# Supplementary Note: Sequential Mutation of a Nanobody Directed at a DUF2835 Family Protein from *Piscirickettsia*

The target is a DUF2835 family protein from *Piscirickettsia*; the sequence shown may be one domain of it. The binder is a nanobody of 114 residues. Complexes and binding effects alike are computed, so every effect below is a prediction from modeled structures, not a measurement.

Target sequence: MPTTRFYLNLSYEQVMRYYQGQAEIVYVQDIYGRRVQFPANLLRQLVNRQGVYGLFEIEYSVDGKCIAVKKITP

Starting nanobody sequence: QVQLVESGGGLVQVGGSLRLSCVVSGSDFSSSEIGWYRQAPGKRREMVADIINEYVIVYAGSVKGRFTISRDNAKKTSYLQMNNVKPEDTGVYYCRLISRGEYWGQGTQVTVSS

The two are predicted to dock like this:
Amino acid sequence: MPTTRFYLNLSYEQVMRYYQGQAEIVYVQDIYGRRVQFPANLLRQLVNRQGVYGLFEIEYSVDGKCIAVKKITP
Amino acid sequence: QVQLVESGGGLVQVGGSLRLSCVVSGSDFSSSEIGWYRQAPGKRREMVADIINEYVIVYAGSVKGRFTISRDNAKKTSYLQMNNVKPEDTGVYYCRLISRGEYWGQGTQVTVSS
Repeated sequence: MPTTRFYLNLSYEQVMRYYQGQAEIVYVQDIYGRRVQFPANLLRQLVNRQGVYGLFEIEYSVDGKCIAVKKITP
Repeated sequence: QVQLVESGGGLVQVGGSLRLSCVVSGSDFSSSEIGWYRQAPGKRREMVADIINEYVIVYAGSVKGRFTISRDNAKKTSYLQMNNVKPEDTGVYYCRLISRGEYWGQGTQVTVSS
């Protein structure tokens, strides 16, 4: 399955605002400079008291749907 | 003092394109969050697109694949490119800046006609 990595730097407040503000799609630039998108509800799975910070890896199905996301532990 | 001025609104046919601009003065634009919202008559103001920071842009599902937000930090300007517009895109479009405070423009009217 194809994977890529990207950074996130969202505060807890930012995550809650976008979830409550009807955001559906998040766009980021991956570590190779390519545009990557994923459903905004994945931020809920990643958020903690400080927000969503760090390097993350996303895995796509063969049809391009996001199937997993995880933080890459420093 | 922070000011936001939207422009580029007007009449556009269904399926057409329109580009909105928001010029910002009186702030540190390059470090600020900038976004676009819209409000149709009798409805709540809703988020359309938001450049949260240098890594993250968000879009509403209703504009997915049709609208693109961008910014030019040298010109202190955000753009909203509206493609393949639909009647439900009609409304007043506002830009929003978040820096040390929250600031709104006065809005620009977009009317989609068939």

Residues are numbered sequentially along each chain. In the starting model, the nanobody's CDR2 lies along a target strand. Binder Ile57 and Tyr59 form backbone hydrogen bonds with target Tyr27 and with target Glu24 and Ile25, respectively, and the Tyr59 ring packs on Tyr27. Binder Ile52 and Val56 contact target Leu10, in a loop, while binder Val58 reaches target Tyr18, Ala23 and Val26. At the target helix, binder Glu33 (CDR1) forms a salt bridge with Arg17 and a hydrogen bond with Tyr18. Binder Arg96 (CDR3) lies near Arg17, a pairing of like charges. Each mutant below is compared with the parent sequence, the best design so far.

Mutant 1. The modeled complex suggests that Ile57Phe with Tyr59Leu, versus the parent sequence, does not change binding to the target. Both CDR2 positions keep their backbone hydrogen bonds. Phe57 packs on target Tyr27 and Arg35, and Leu59 still packs on Tyr27. One apolar surface largely replaces another, which may explain the balance. The parent sequence is unchanged.

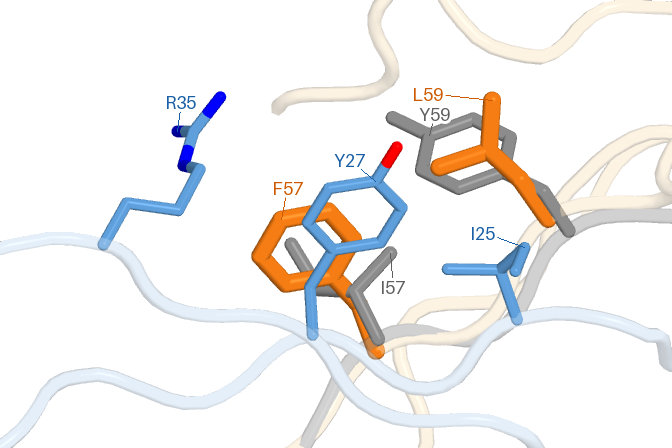
Close-up of Tyr59Leu and Ile57Phe with target residues Ile25, Tyr27 and Arg35; the old side chains are gray, the new ones orange and the target residues blue. Dashes in these pictures mark polar contacts in a single prediction; the text follows the consensus of the predictions, so the two can differ.

Mutant 2. The Tyr59Ser variant is predicted to bind much more strongly. Ser59 keeps the backbone hydrogen bonds with target Glu24 and Ile25 but gives up the aromatic packing on target Tyr27. Neighboring binder Ile57 now packs on Tyr27 instead, which may offset part of that loss. The contacts alone do not explain so large a predicted gain. Ser59 enters the parent sequence.

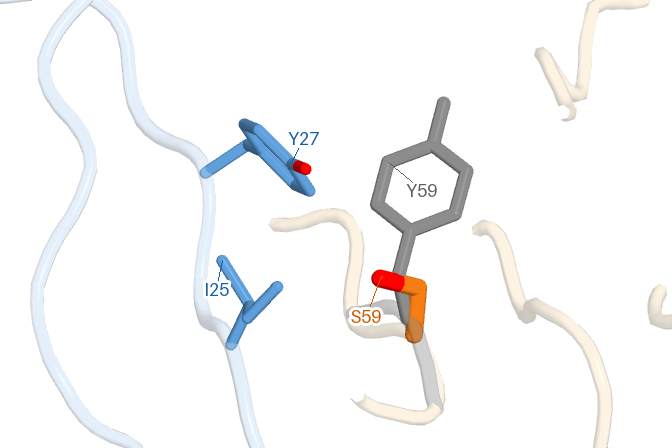
Close-up of Tyr59Ser with target residues Ile25 and Tyr27.

Mutant 3. Val56Tyr binding outlook: likely negative, by a large margin. Val56, in CDR2, is a compact side chain packed on target Leu10. With tyrosine, the model offers no dependable placement of the binder, so the new contacts cannot be read. The much larger, partly polar side chain may not be accommodated here. Val56 stays.

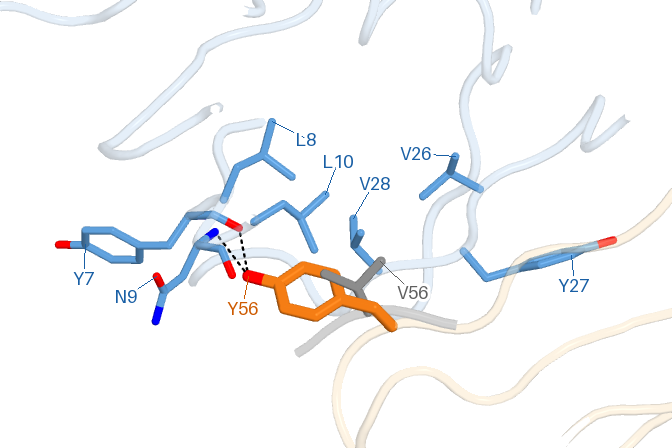
Close-up of Val56Tyr with target residues Tyr7, Leu8, Asn9, Leu10, Val26, Tyr27 and Val28.

Mutant 4. For the binder in complex with the target, the Ile98Phe variant is predicted to be an affinity-neutral change. Ile98, in CDR3, makes only marginal contact with target Arg17. Phe98 is equally marginal, merely grazing Glu13 and Arg17. With so little contact before or after, a neutral prediction is unsurprising. Ile98 stays.

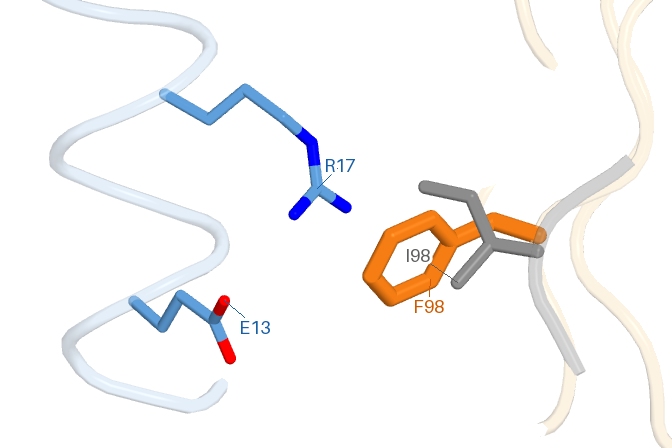
Close-up of Ile98Phe with target residues Glu13 and Arg17.

Mutant 5. The effect of Ser31Thr on binding is predicted to be neutral. Position 31, in CDR1, has no lasting contact with the target as either serine or threonine. The two side chains are also chemically similar, both small and hydroxyl-bearing. Ser31 stays.

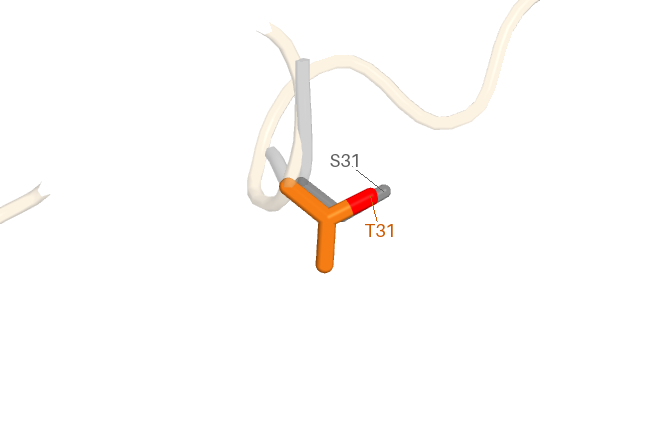
Close-up of Ser31Thr, with no target residue close enough to be drawn.

Mutant 6. The modeled complex suggests that Glu33Asp, Ile57Pro and Arg96Met together, versus the parent sequence, greatly loosen binding to the target. In the parent, Glu33 bridges to target Arg17 and hydrogen-bonds to target Tyr18, Arg96 also hydrogen-bonds to Tyr18, and Ile57 pairs with and packs on target Tyr27. No reliable pose emerges for the mutant. Proline's limited capacity for backbone hydrogen bonding may contribute, but the three mutations cannot be separated. The parent sequence is unchanged.

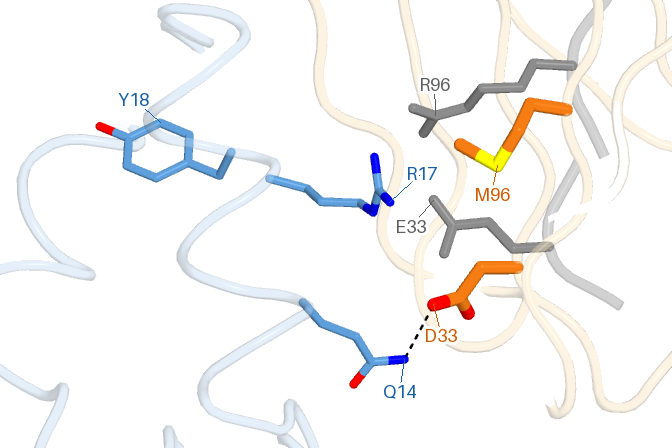
Close-up of Glu33Asp and Arg96Met with target residues Gln14, Arg17 and Tyr18.

Mutant 7. The Val56His and Ile98Arg variant is predicted to bind less strongly. His56 touches more of the target than valine does, packing on Leu8, Asn9, Leu10 and Val28. Arg98 forms a salt bridge with target Glu13 but also sits against Arg17, where like charges may offset the benefit. Binder Asp50 and Asn53 lose hydrogen bonds to target Tyr18 and Asn9. Neither mutation can be blamed alone, and both are dropped.

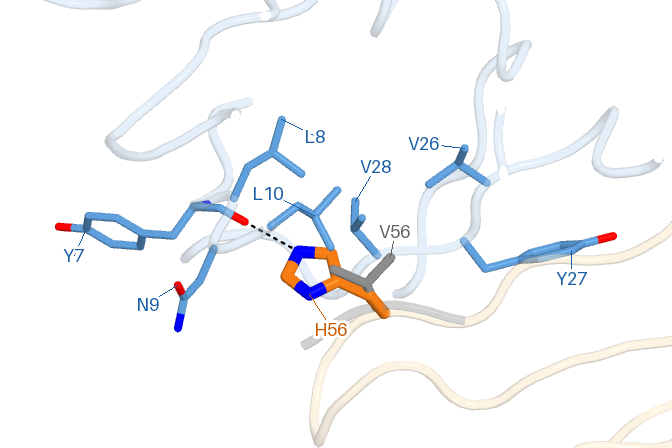
Close-up of Val56His with target residues Tyr7, Leu8, Asn9, Leu10, Val26, Tyr27 and Val28.

Mutant 8. Asp50Pro, Tyr55Phe and Val58Thr binding outlook: likely negative, by a large margin. In the parent, Asp50 hydrogen-bonds to target Tyr18, Tyr55 packs on target Asn9, and Val58 packs on target Tyr18 and Ala23. The mutant has no trustworthy pose. Proline cannot replace aspartate's polar, charged side chain, a possible factor, though the individual contributions remain unknown. The parent sequence is unchanged.

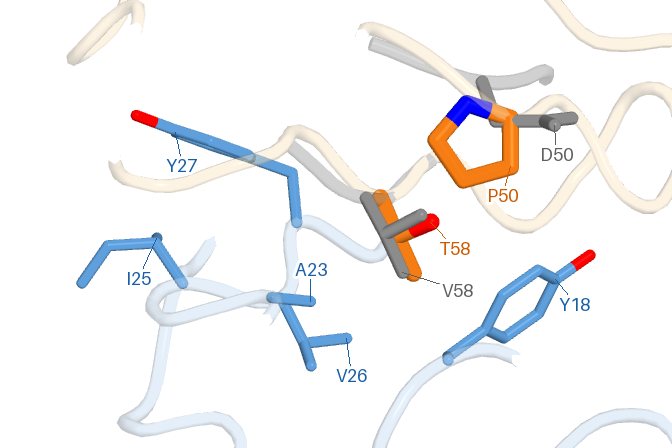
Close-up of Val58Thr and Asp50Pro with target residues Tyr18, Ala23, Ile25, Val26 and Tyr27.

Mutant 9. For the binder in complex with the target, the Val56Leu variant is predicted to be an affinity-reducing change. Leu56 expands the apolar contact from target Leu10 to Leu8, Leu10, Val26 and Val28, and binder Tyr55 gains backbone pairing with target Gln29. Yet Asp50 loses its hydrogen bond to target Tyr18, and Asn53 loses one to the backbone of target Asn9. The larger side chain may win local packing at the expense of polar contacts nearby. Val56 stays.

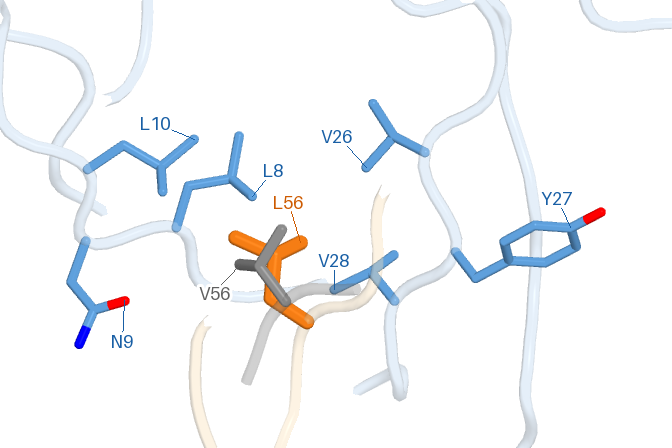
Close-up of Val56Leu with target residues Leu8, Asn9, Leu10, Val26, Tyr27 and Val28.

Mutant 10. The effect of Ser59Phe with Ile98Phe on binding is predicted to be detrimental. Phe59 keeps the backbone hydrogen bonds with target Glu24 and Ile25 and packs on target Tyr27, but binder Ile57 loses its own packing there. Phe98 still only skims target Arg17. The two CDR2 side chains may be competing for the same tyrosine. The parent sequence is unchanged.

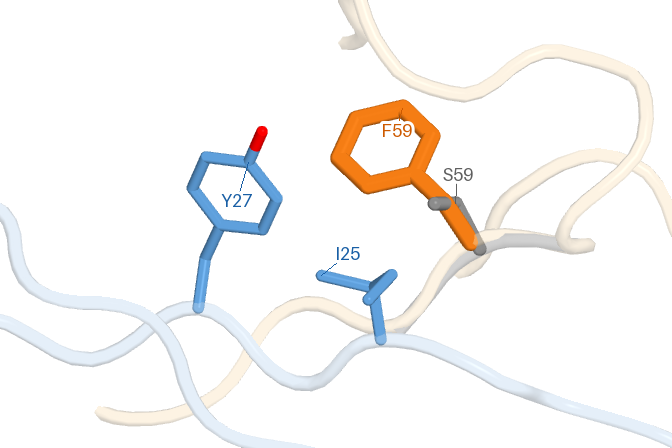
Close-up of Ser59Phe with target residues Ile25 and Tyr27.

Mutant 11. The modeled complex suggests that Ile52Thr, Tyr55Arg and Ile57Arg together, versus the parent sequence, greatly loosen binding to the target. Ile52 packs on target Leu10, Gln14 and Tyr18 in the parent, and Ile57 on target Tyr27. The mutant's pose is too uncertain to interpret. Replacing two apolar side chains with polar or charged ones probably weakens this packing, but no single mutation is isolated. The parent sequence is unchanged.

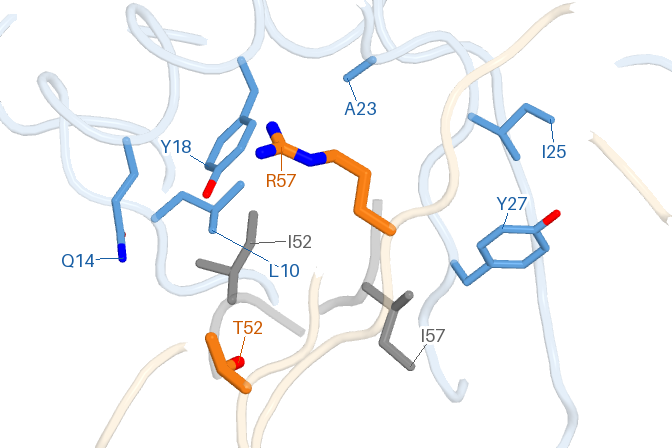
Close-up of Ile57Arg and Ile52Thr, laid onto the earlier design's pose, with target residues Leu10, Gln14, Tyr18, Ala23, Ile25 and Tyr27.

Mutant 12. The Tyr55Asp and Ser59Tyr variant is predicted to bind less strongly. Asp55 gives up the packing on target Asn9 and makes only fleeting contact with target Tyr27, Val28 and Gln29. Tyr59 retains the backbone pairing and packs on Tyr27, while binder Ile57 no longer does. Crowding at Tyr27 is again a possible reason, though the mutations are not separated. The parent sequence is unchanged.

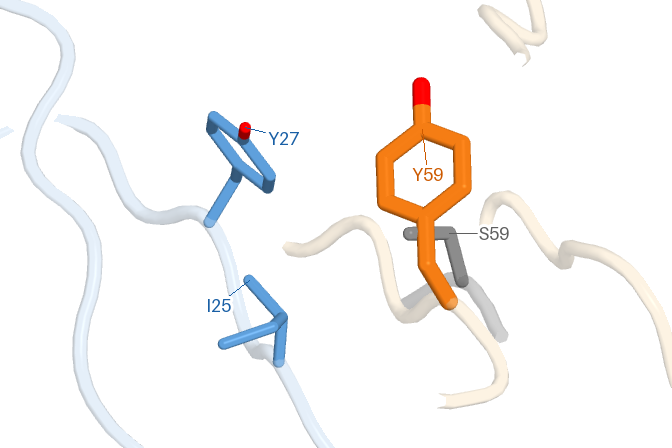
Close-up of Ser59Tyr with target residues Ile25 and Tyr27.

Mutant 13. Ser59His binding outlook: likely negative. His59 packs on target Tyr27 but keeps backbone pairing only with target Ile25, losing that with Glu24. Binder Val58 also loses its contact with target Ala23. The ring's added packing seems not to repay these losses. Ser59 stays.

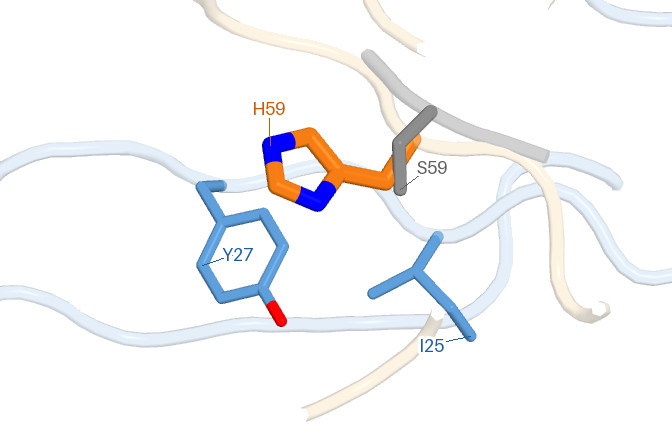
Close-up of Ser59His with target residues Ile25 and Tyr27.

Mutant 14. For the binder in complex with the target, the Tyr55Asp, Ile57Leu and Ile98Phe variant is predicted to be an affinity-enhancing change. Asp55 exchanges packing on target Asn9 for a hydrogen bond to it. Leu57 preserves both the backbone pairing and the packing at target Tyr27, and Phe98 now packs on target Arg17. Binder Glu33 adds a hydrogen bond to target Gln14. More polar and apolar contacts together may account for the gain, which belongs to the trio as a whole. All three mutations enter the parent sequence.

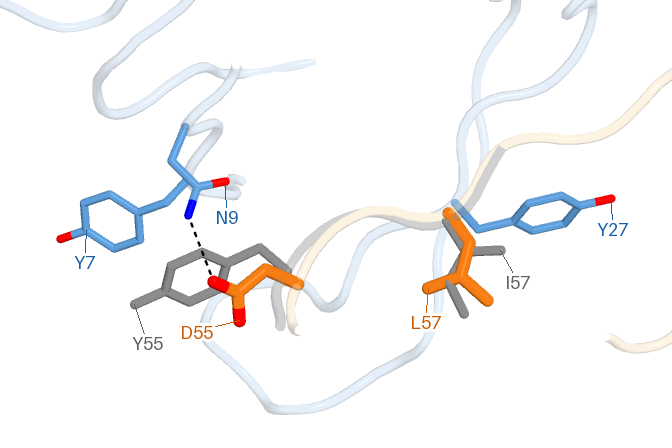
Close-up of Ile57Leu and Tyr55Asp with target residues Tyr7, Asn9 and Tyr27.

Mutant 15. The effect of Ile52Val on binding is predicted to be detrimental. Val52 still packs on target Leu10, Gln14 and Tyr18. Elsewhere, binder Asp55 loses its hydrogen bond to target Asn9, Ser59 loses one to target Tyr27, and Met47 leaves target Gln22. Valine's smaller apolar surface may also fill this site less well. Ile52 stays.

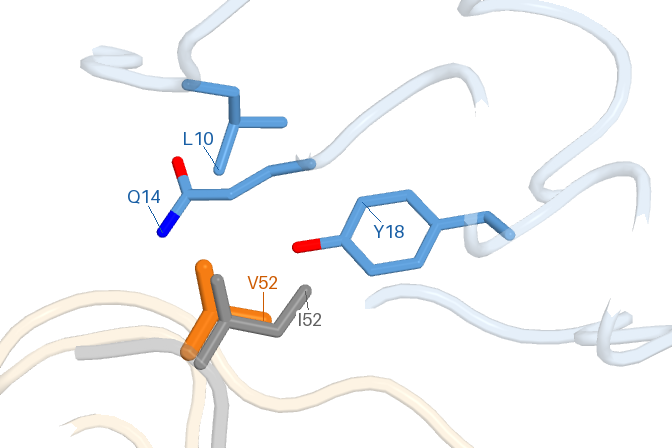
Close-up of Ile52Val with target residues Leu10, Gln14 and Tyr18.

Mutant 16. The modeled complex suggests that Ile52Val with Ser59Phe, versus the parent sequence, tightens binding to the target. Val52 now contacts only target Leu10, but Phe59 packs on target Ile25 and Tyr27 while keeping its backbone pairing. Binder Asp55 and Gly61 gain backbone pairing with target Gln29 and Gln22, and the backbone of binder Glu54 hydrogen-bonds to target Arg35. The added aromatic packing and strand pairing may outweigh the contacts lost. Since Ile52Val alone is predicted to weaken binding, the benefit appears to depend on its combination with Phe59. Both mutations enter the parent sequence.

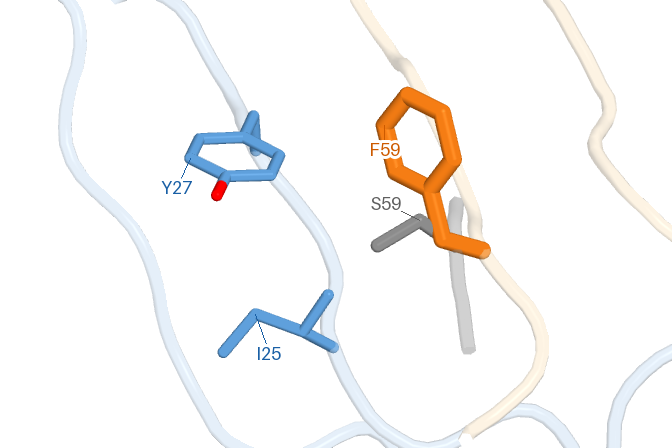
Close-up of Ser59Phe with target residues Ile25 and Tyr27.

Mutant 17. The Val52Phe, Val56Gly and Val58Ala variant is predicted to bind much less strongly. Phe52 gains packing on target Tyr18, Val26 and Val28, but Gly56 loses its hold on Val28 and Ala58 loses Val26. Binder Asp55 and Glu54 also lose their backbone hydrogen bonds to target Gln29 and Arg35. Trimming two apolar side chains may cost more than the new ring returns. The parent sequence is unchanged.

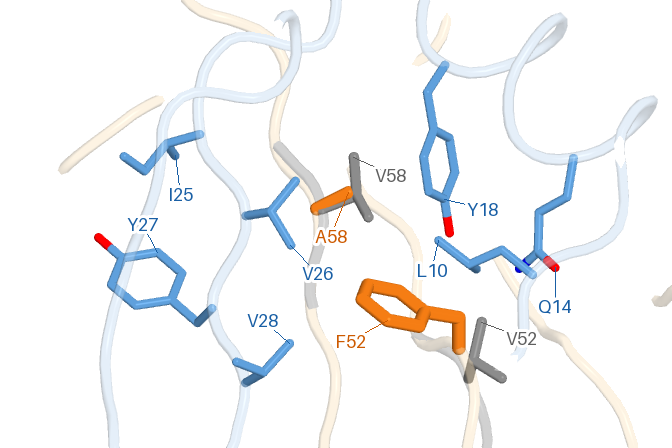
Close-up of Val52Phe and Val58Ala with target residues Leu10, Gln14, Tyr18, Ile25, Val26, Tyr27 and Val28.

Mutant 18. Leu57Asp, Phe59Tyr and Phe98Gln binding outlook: likely negative, by a large margin. Asp57 keeps its backbone pairing and gains a salt bridge with target Arg35, but loses leucine's packing on target Tyr27 and Arg35. Tyr59 reproduces the contacts of Phe59, whereas Gln98 loses the packing on target Arg17. One new charge pair may not repay the lost apolar contact, though the mutations are not separated. The parent sequence is unchanged.

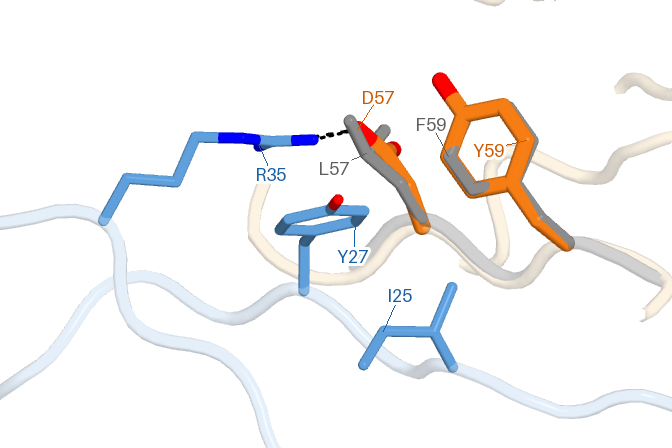
Close-up of Phe59Tyr and Leu57Asp with target residues Ile25, Tyr27 and Arg35.

The best design overall is mutant 16, which differs from the starting nanobody by Ile52Val, Tyr55Asp, Ile57Leu, Tyr59Phe and Ile98Phe. Its predicted binding is far stronger than that of the start.

Final nanobody sequence: QVQLVESGGGLVQVGGSLRLSCVVSGSDFSSSEIGWYRQAPGKRREMVADIVNEDVLVFAGSVKGRFTISRDNAKKTSYLQMNNVKPEDTGVYYCRLFSRGEYWGQGTQVTVSS

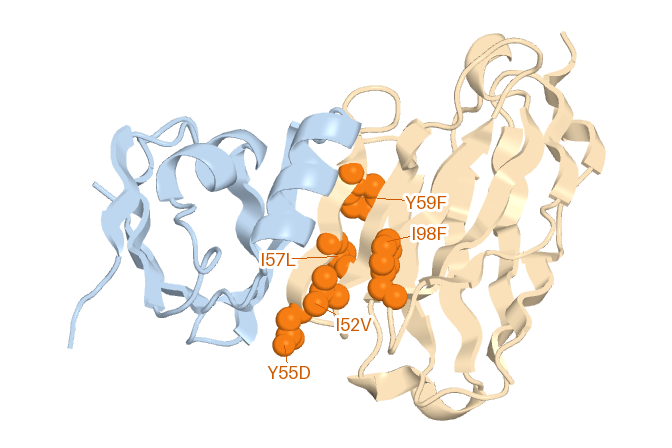
The whole final complex, with the target in pale blue, the binder in pale orange and the side chains that differ from the start as orange spheres.

What this target wants from a binder, as far as the predictions go, is a CDR2 that pairs with its strand and covers it with well-fitted apolar side chains. Binder positions 57 and 59 carry much of this. Position 57 favors an apolar residue such as isoleucine or leucine; proline, arginine and aspartate there all appear in much weaker combinations. Position 59 depends on context: serine is favored over tyrosine early on, and phenylalanine becomes favorable only later, alongside Val52 and with Leu57 already present. Extra packing on target Tyr27 is therefore no guarantee of a gain.

Position 56 favors valine. Tyrosine and leucine are each predicted to be worse on their own, while histidine and glycine appear only in weaker combinations. Position 52 favors a modest apolar side chain, with the choice between isoleucine and valine tied to its neighbors. Position 58 is best left as valine, although threonine and alanine are tested only in groups. Aspartate at position 55 appears in both a weaker and a stronger combination, so its value remains conditional.

Facing the target helix, the predictions favor keeping Glu33 against the positive Arg17 and Asp50 against Tyr18, though neither is tested alone. Phenylalanine at position 98 can pack on Arg17, but is neutral by itself in the earlier background. The combinations to approach with caution are those that put charge or proline at position 57, enlarge position 56, or strip away several apolar contacts at once.